# Fitting a minibinder to a DinB family protein from Chloroflexota

A tryptophan, with a phenylalanine and a tyrosine beside it on the same helix, marked this site on the target, a DinB family protein from Chloroflexota. Next to that aromatic patch ran a stretch of loops and a short helix in which acidic and hydrophobic residues were interspersed. The binder was a helical minibinder of 67 residues.

Target sequence: MSELNHLANTIEQHFANSPASSFVHFVVVSDGLTGEQAAQVPGEQFNSIWAITNHMAFWMDYTRAALLDEDVDLIVWGMAEIGKGWPPLGAITDAAWQAARQCAMERCRAFAAVIRTLDSATLDEPQQRLSGGTPRQAIMAMYGHNCYHTAELLTVRHMQGLWVDHQWA

Starting binder: SARAKALKILEEIKELLGGDEEKAQQVQDVIDKEFPDPDIENNDEGFRKLFKFIQKLDPDAFYDLMQ

In silico complex, binder last:
Amino acid sequence: MSELNHLANTIEQHFANSPASSFVHFVVVSDGLTGEQAAQVPGEQFNSIWAITNHMAFWMDYTRAALLDEDVDLIVWGMAEIGKGWPPLGAITDAAWQAARQCAMERCRAFAAVIRTLDSATLDEPQQRLSGGTPRQAIMAMYGHNCYHTAELLTVRHMQGLWVDHQWA
Amino acid sequence: SARAKALKILEEIKELLGGDEEKAQQVQDVIDKEFPDPDIENNDEGFRKLFKFIQKLDPDAFYDLMQ
Repeated sequence: MSELNHLANTIEQHFANSPASSFVHFVVVSDGLTGEQAAQVPGEQFNSIWAITNHMAFWMDYTRAALLDEDVDLIVWGMAEIGKGWPPLGAITDAAWQAARQCAMERCRAFAAVIRTLDSATLDEPQQRLSGGTPRQAIMAMYGHNCYHTAELLTVRHMQGLWVDHQWA
Repeated sequence: SARAKALKILEEIKELLGGDEEKAQQVQDVIDKEFPDPDIENNDEGFRKLFKFIQKLDPDAFYDLMQ
């Protein structure tokens, strides 16, 4: 199995899936929420679960496009006014929240799919669209970013008293 | 308006361009071309062209703008 397949599988498994693991992943932490719960801002300097979800989805799309030497479409993300990587929420409904949650998982799968298409010889070659970083660095940074923000999301969920069945480690 | 929002984006990115006046003027030129009417409230196509231009012009500044 190629290194690209291992990187892609790790990204996808630790976000959109629920493997046996010492920590919980996005698919678990985001499950069972209403649109109102996802949209709730716990305090002035906190992000809602929904905002964190959109943020991770956006940066996966940004990084996916950069790996392909392509542009990200900010209008798809509703960002004609600059939200600095934080797409705005739509109407506060259960359906809109579930669409955003599914969008984040789909963006993760699309990111993983692109990783599998890369030329492994370029993994450690600096790229202009990665600000001189390498594809390996960008992929690993996205992995860390996803885990970092999933922990933030879990914290906000817990602040609302909404425990997860698989919150171990 | 859409033009006012585009000009605000230019103000923010000028700092990120590190004082590169030639790049700042190129962004201004795109705004003048794609946002000629100050009364239009929505211009998705103009913003797509503007952001596409900025991403190609200076990917580092674009990344920082999104931060």

Every structure and every change in binding described here was computed, and none was measured. Each round made one replacement in the current lead, meaning the best design up to that point.

## Helix 4 and the end of helix 3

In round 1, p.Met66Leu was predicted to be beneficial for binding the target. Met66, on binder helix 4, had rested against the target's Phe58, Trp59 and Leu74, with a backbone hydrogen bond to Gly85. Leucine kept all of these and added target Tyr62. Binder Phe51 also reached target Ile75, and binder Leu65 gained a backbone hydrogen bond to target Lys84. The branched side chain may have fitted the aromatic patch more snugly in this setting. This variant became the current lead.

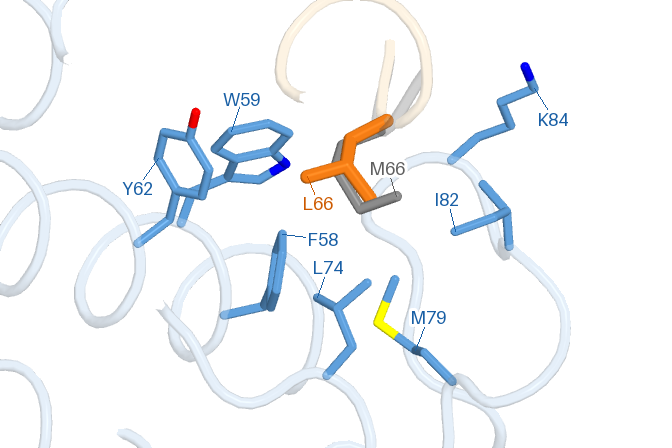
The p.Met66Leu replacement, with the old side chain in gray, the new one in orange and target residues, including Phe58, Trp59, Tyr62 and Leu74, in blue. Dashes in these pictures mark polar contacts in a single prediction; some don't hold up in repeat predictions, and the text doesn't count them.

In round 2, p.Tyr63Trp appeared to impair modelled binding. Both rings at this helix 4 position lay against the target's Trp59 and Tyr62, so the larger one found no new partner, while binder Leu66 lost target Phe58. The indole possibly crowded the patch that the two binder residues shared. Tyr63 stayed.

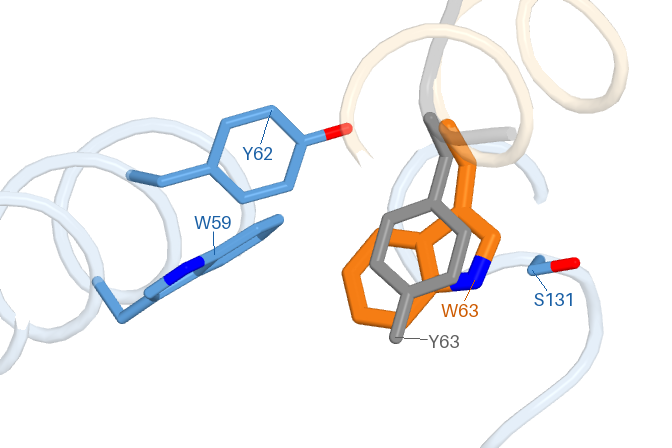
The p.Tyr63Trp replacement beside target Trp59, Tyr62 and Ser131.

All told, the p.Leu65Phe variant of round 3 was predicted to bind far more weakly. Leu65, on helix 4, had touched target Ile82 and made the backbone hydrogen bond to Lys84, whereas phenylalanine only leaned on Lys84. Binder Phe51 traded target Ala80 and Ile82 for Met79, and binder Lys5 stopped packing against target Glu81. The ring seemed to disturb the fit along this whole target loop, and it was not kept.

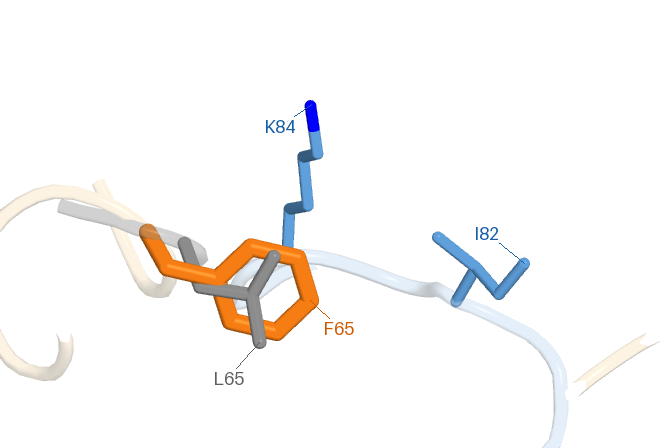
The p.Leu65Phe replacement with target Ile82 and Lys84.

Applied in round 4, p.Gln55Phe was predicted to be highly detrimental. Gln55, on helix 3, had lain against target Asp71 and hydrogen-bonded to the backbone of target Val72. The variant could not be placed reliably on the target, so its contacts were unknown. A phenyl ring cannot supply that hydrogen bond, which offered a plausible reason. Gln55 remained.

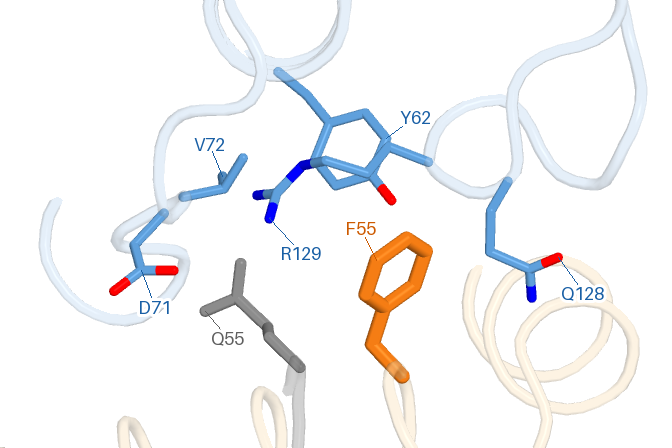
The p.Gln55Phe replacement near target Tyr62, Asp71, Val72, Gln128 and Arg129.

In round 5, p.Leu65Trp appeared to impair computed binding severely. Tryptophan merely grazed target Gly83 and Lys84, giving up leucine's Ile82 contact and backbone hydrogen bond. Binder Phe51 again swapped target Ala80 for Met79, while binder Lys5 and Ile9 lost their packing against target Glu81 and Ile82, respectively. This too suggested poor room for a ring, and the current lead kept Leu65.

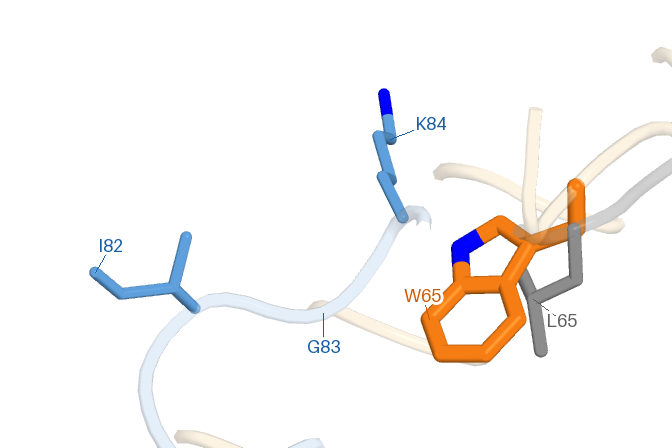
The p.Leu65Trp replacement alongside target Ile82, Gly83 and Lys84.

The p.Lys56Arg variant of round 6 was predicted to bind more strongly. Lys56, on helix 3, had sat near the like charge of target Arg129 with no compensating partner. Arginine still had that neighbour, but formed salt bridges with target Asp69 and Asp71 and a hydrogen bond to the Asp69 backbone. Its longer reach and broad guanidinium group probably suited this acidic loop. Elsewhere, binder Pro59 met target Arg129, while binder Phe51 and Leu65 both let go of target Ile82. Arg56 joined Leu66 in the current lead.

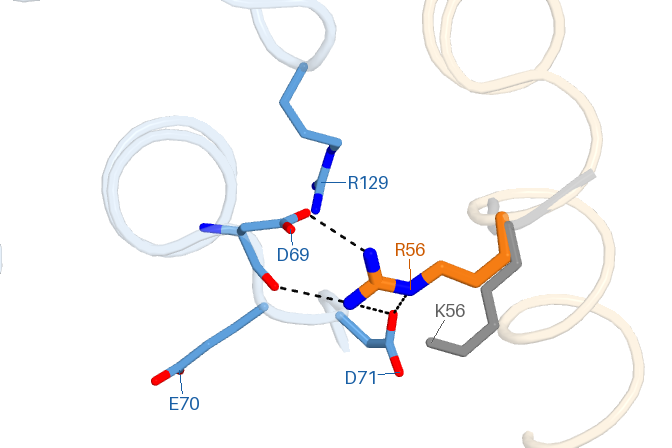
The p.Lys56Arg replacement with target Asp69, Glu70, Asp71 and Arg129.

Applied to this updated binder in round 7, p.Leu65Phe was predicted to be strongly detrimental. Leu65 now only brushed target Gly83 and Lys84, and phenylalanine brushed Lys84 alone. Binder Lys5, Phe51 and Phe62 lost their packing against target Glu81, Ala80 and Val72, respectively. The first two losses had accompanied every aromatic tried here, so the harm likely came from shifting neighbouring contacts. Leu65 was retained.

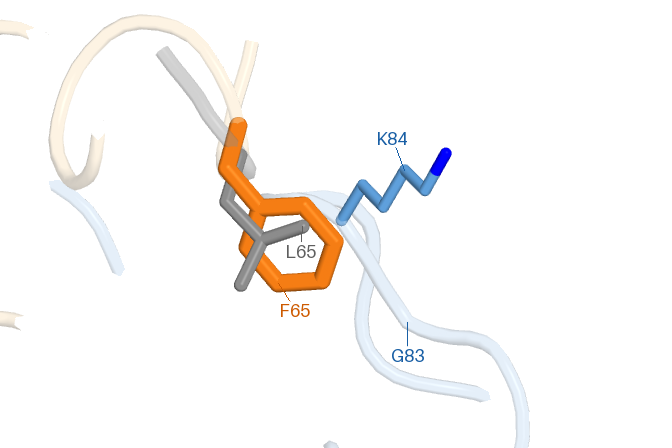
The p.Leu65Phe replacement next to target Gly83 and Lys84.

## Along the target from Leu74 to Gly85

In round 8, p.Phe51His appeared to improve modelled binding. Phe51, on helix 3, had covered target Leu74, Ile75 and Ala80. Histidine held those, reached Ile82 and hydrogen-bonded to the Ala80 backbone. Binder Leu65 and Leu66 also settled against target Ile82, and binder Ile9 against target Glu81, although binder Lys5 lost its salt bridge to that glutamate. A smaller ring with polar nitrogens plausibly suited a spot where hydrophobic side chains bordered exposed backbone. His51 was carried forward with Arg56 and Leu66.

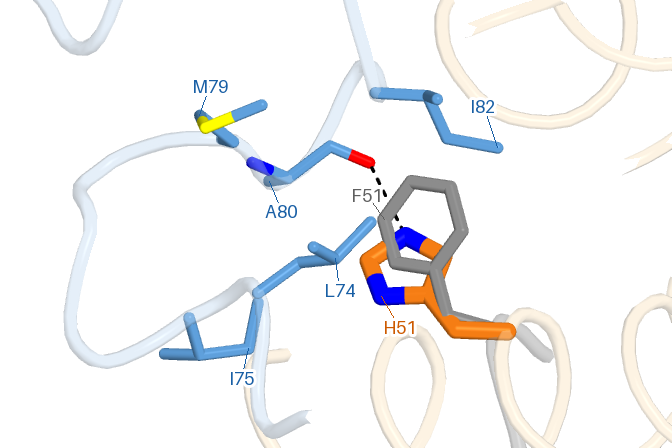
The p.Phe51His replacement among target Leu74, Ile75, Met79, Ala80 and Ile82.

Overall, the p.Leu66Tyr variant of round 9 was expected to bind much more weakly. Leucine had contacted target Phe58, Trp59, Tyr62 and Ile82. Tyrosine kept Ile82 and the Gly85 backbone bond, but left the aromatic patch for target Leu74, Met79 and a hydrogen bond to the Glu81 backbone. Despite gains elsewhere, binder Ile9 and His51 lost target Ile82, and His51 also lost Ile75. Tyrosine was perhaps too long or too polar for leucine's niche, and it was dropped.

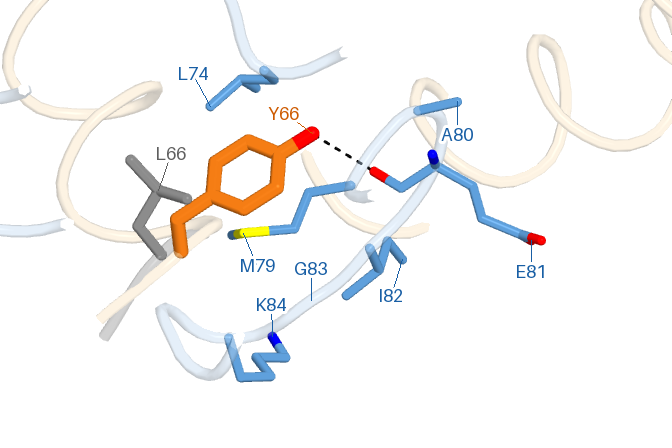
The p.Leu66Tyr replacement with target residues including Leu74, Met79, Glu81 and Ile82.

In round 10, the reversion p.Leu66Met was predicted to be roughly neutral. Methionine reproduced leucine's contacts and added target Leu74, while binder His51 lost target Ile75. Unlike in the starting binder, methionine here reached target Tyr62, which might explain why leucine's earlier advantage had faded. The current lead kept Leu66.

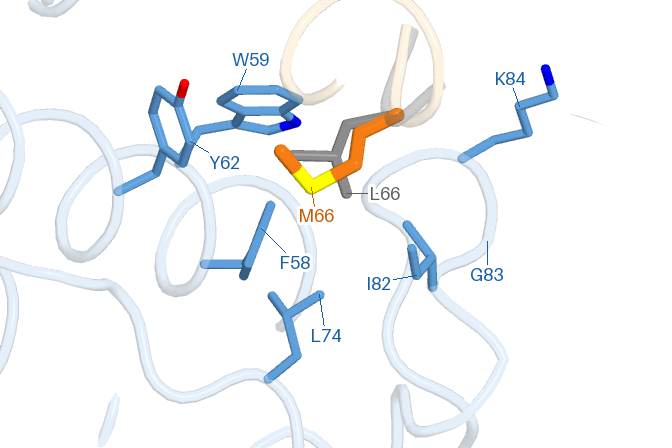
The p.Leu66Met replacement amid target residues including Phe58, Trp59, Tyr62, Leu74 and Ile82.

## Helix 3 and the surrounding helices

In round 11, p.Arg48Trp appeared to impair predicted binding sharply. Arg48, on helix 3, had stretched across target Asp73 and Ile75 and formed a salt bridge with the aspartate. Tryptophan hardly reached either. Losing the charge pair and its packing was the likely cost, which a restored salt bridge between binder Lys5 and target Glu81 did not offset. Arg48 stayed.

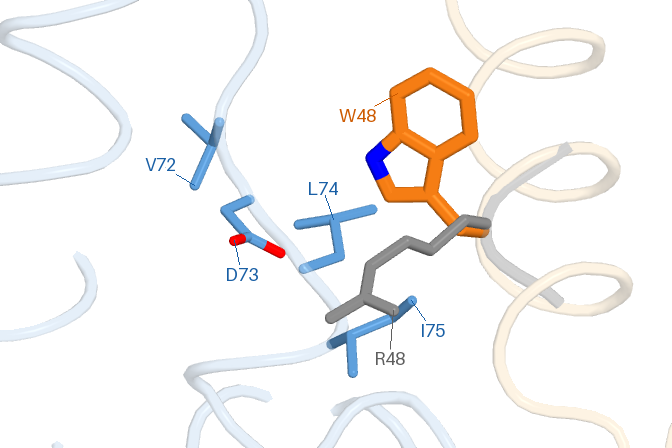
The p.Arg48Trp replacement near target Val72, Asp73, Leu74 and Ile75, with the old binder laid onto the new pose.

The p.Lys5Leu variant of round 12 was computed to bind far more weakly. On helix 1, leucine touched target Glu81 as lysine had, but binder His51 lost target Ile75 and binder Leu66 lost target Phe58. A positive charge near Glu81 may have mattered even without a salt bridge, though the contacts did not fully explain so large a drop. Lys5 was kept.

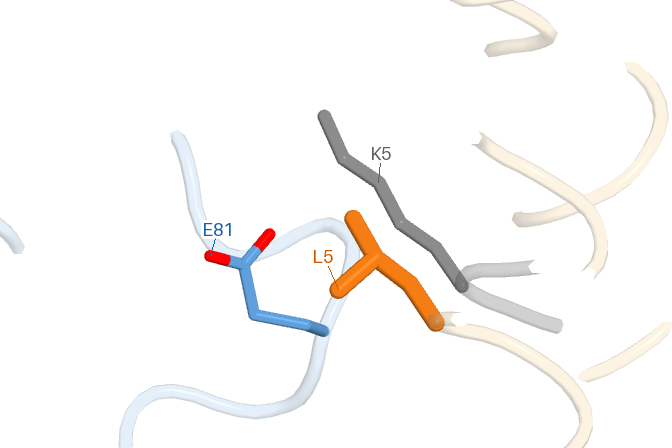
The p.Lys5Leu replacement opposite target Glu81.

Applied in round 13, p.Lys33Glu was predicted to be about neutral for binding. Neither residue at this helix 2 position made lasting contact with the target, which was presumably why a charge reversal mattered so little. The current lead was unchanged.

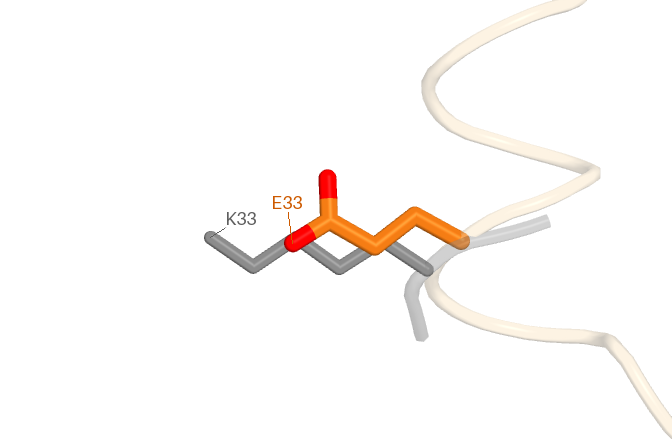
The p.Lys33Glu replacement, with no target residue close enough to be drawn.

In round 14, p.Phe47Tyr appeared to have essentially no effect on modelled binding. Either ring at this helix 3 position sat against target Ile75 and Ala80, and the added hydroxyl found no target partner. Binder Lys5 regained its salt bridge to target Glu81, while binder His51 lost target Ile75. Phe47 remained.

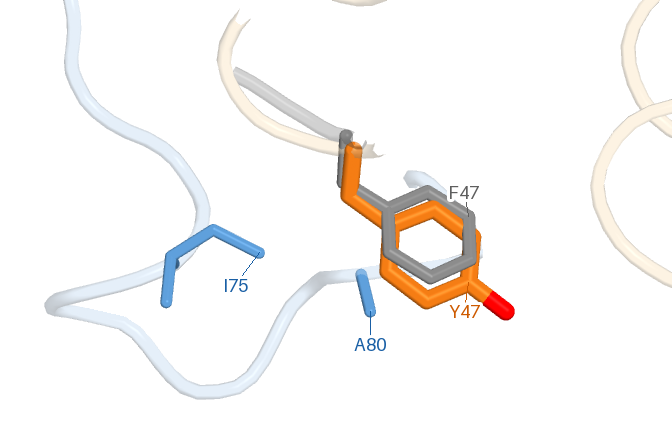
The p.Phe47Tyr replacement beside target Ile75 and Ala80.

All told, the p.Arg48Pro variant of round 15 was predicted to bind much more weakly. Proline kept none of arginine's hold on target Asp73 and Ile75. Binder Asp44 and Phe47 also lost Ile75, and binder Leu66 lost target Ile82, although binder Lys5 again paired with target Glu81. Besides removing the charge, proline may have distorted helix 3, since it lacks a backbone amide hydrogen. It was not adopted.

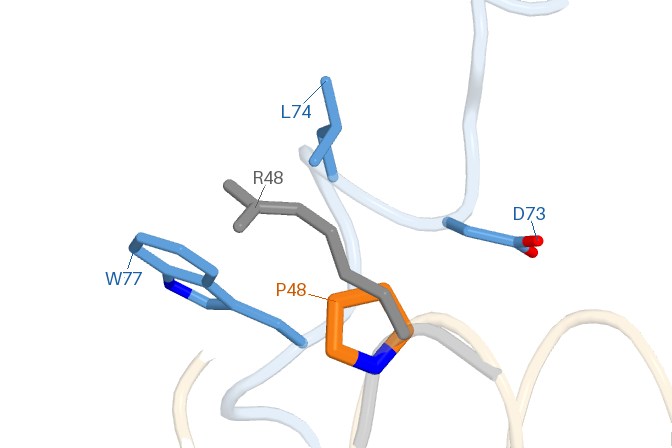
The p.Arg48Pro replacement near target Asp73, Leu74 and Trp77, with the old binder laid onto the new pose.

In round 16, p.Pro59Leu was predicted to be very detrimental to binding. Pro59 had only skimmed target Gln128, and the variant gave no trustworthy model of the complex, so contacts did not explain the result. Proline often suits the first turn of a helix and may have set the start of helix 4. It stayed in place.

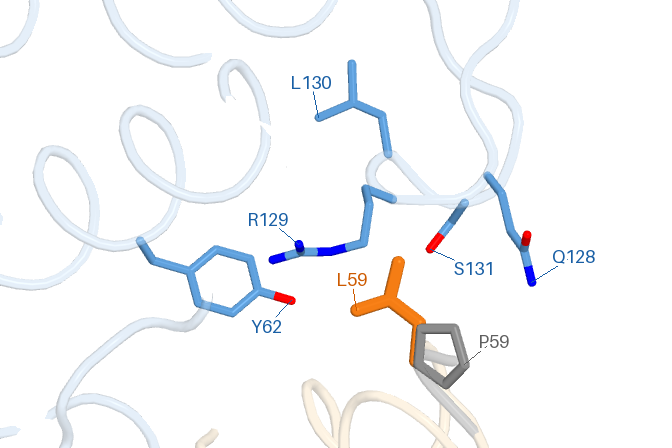
The p.Pro59Leu replacement near target Tyr62, Gln128, Arg129, Leu130 and Ser131, with the variant laid onto the earlier design's pose.

In round 17, p.Arg48Glu appeared to impair computed binding greatly. Arginine had paired with target Asp73, whereas the glutamate variant had no dependable placement on the target. Repulsion between the two carboxylates was a reasonable inference, and every replacement tried at this position had removed the positive charge. Arg48 was retained.

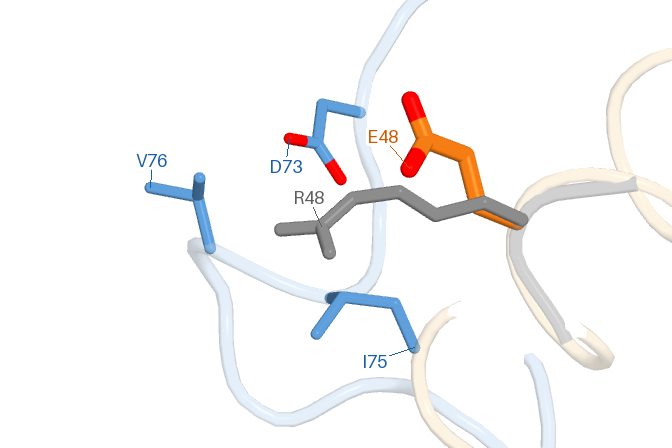
The p.Arg48Glu replacement near target Asp73, Ile75 and Val76, with the variant laid onto the earlier design's pose.

## The whole interface

The best design overall was p.Phe51His + p.Lys56Arg + p.Leu66 in place of methionine, that is, the replacements from rounds 1, 6 and 8. It ranked far above the starting binder in predicted binding, and its interface was modelled with confidence.

Final binder: SARAKALKILEEIKELLGGDEEKAQQVQDVIDKEFPDPDIENNDEGFRKLHKFIQRLDPDAFYDLLQ

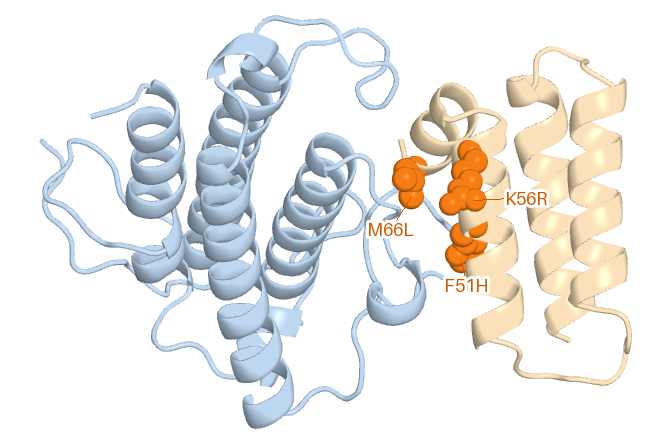
The final complex, with the target in pale blue, the binder in pale orange and the side chains that differ from the start as orange spheres.

At the target's aromatic patch of Phe58, Trp59 and Tyr62, the predictions favored an aliphatic side chain at binder position 66, either leucine or, in the final setting, methionine. Binder Phe62 and Tyr63 completed that packing. Against target Ile75 and Ala80, they accepted phenylalanine or tyrosine at binder position 47 and preferred histidine at 51, a ring that could both pack and bond to backbone. Binder Ile9 and Leu65 covered target Ile82.

Near the target's acidic residues, the predictions favored positive charge on the binder: Arg48 facing Asp73, Lys5 near Glu81, and Arg56, although its salt bridges to Asp69 and Asp71 were not among the final model's contacts. They also favored keeping the binder's polar Gln55 and its Pro59. They argued against large rings at binder position 65, tyrosine at 66, tryptophan at 63, phenylalanine at 55, leucine at 5 or 59, and giving up the arginine at 48.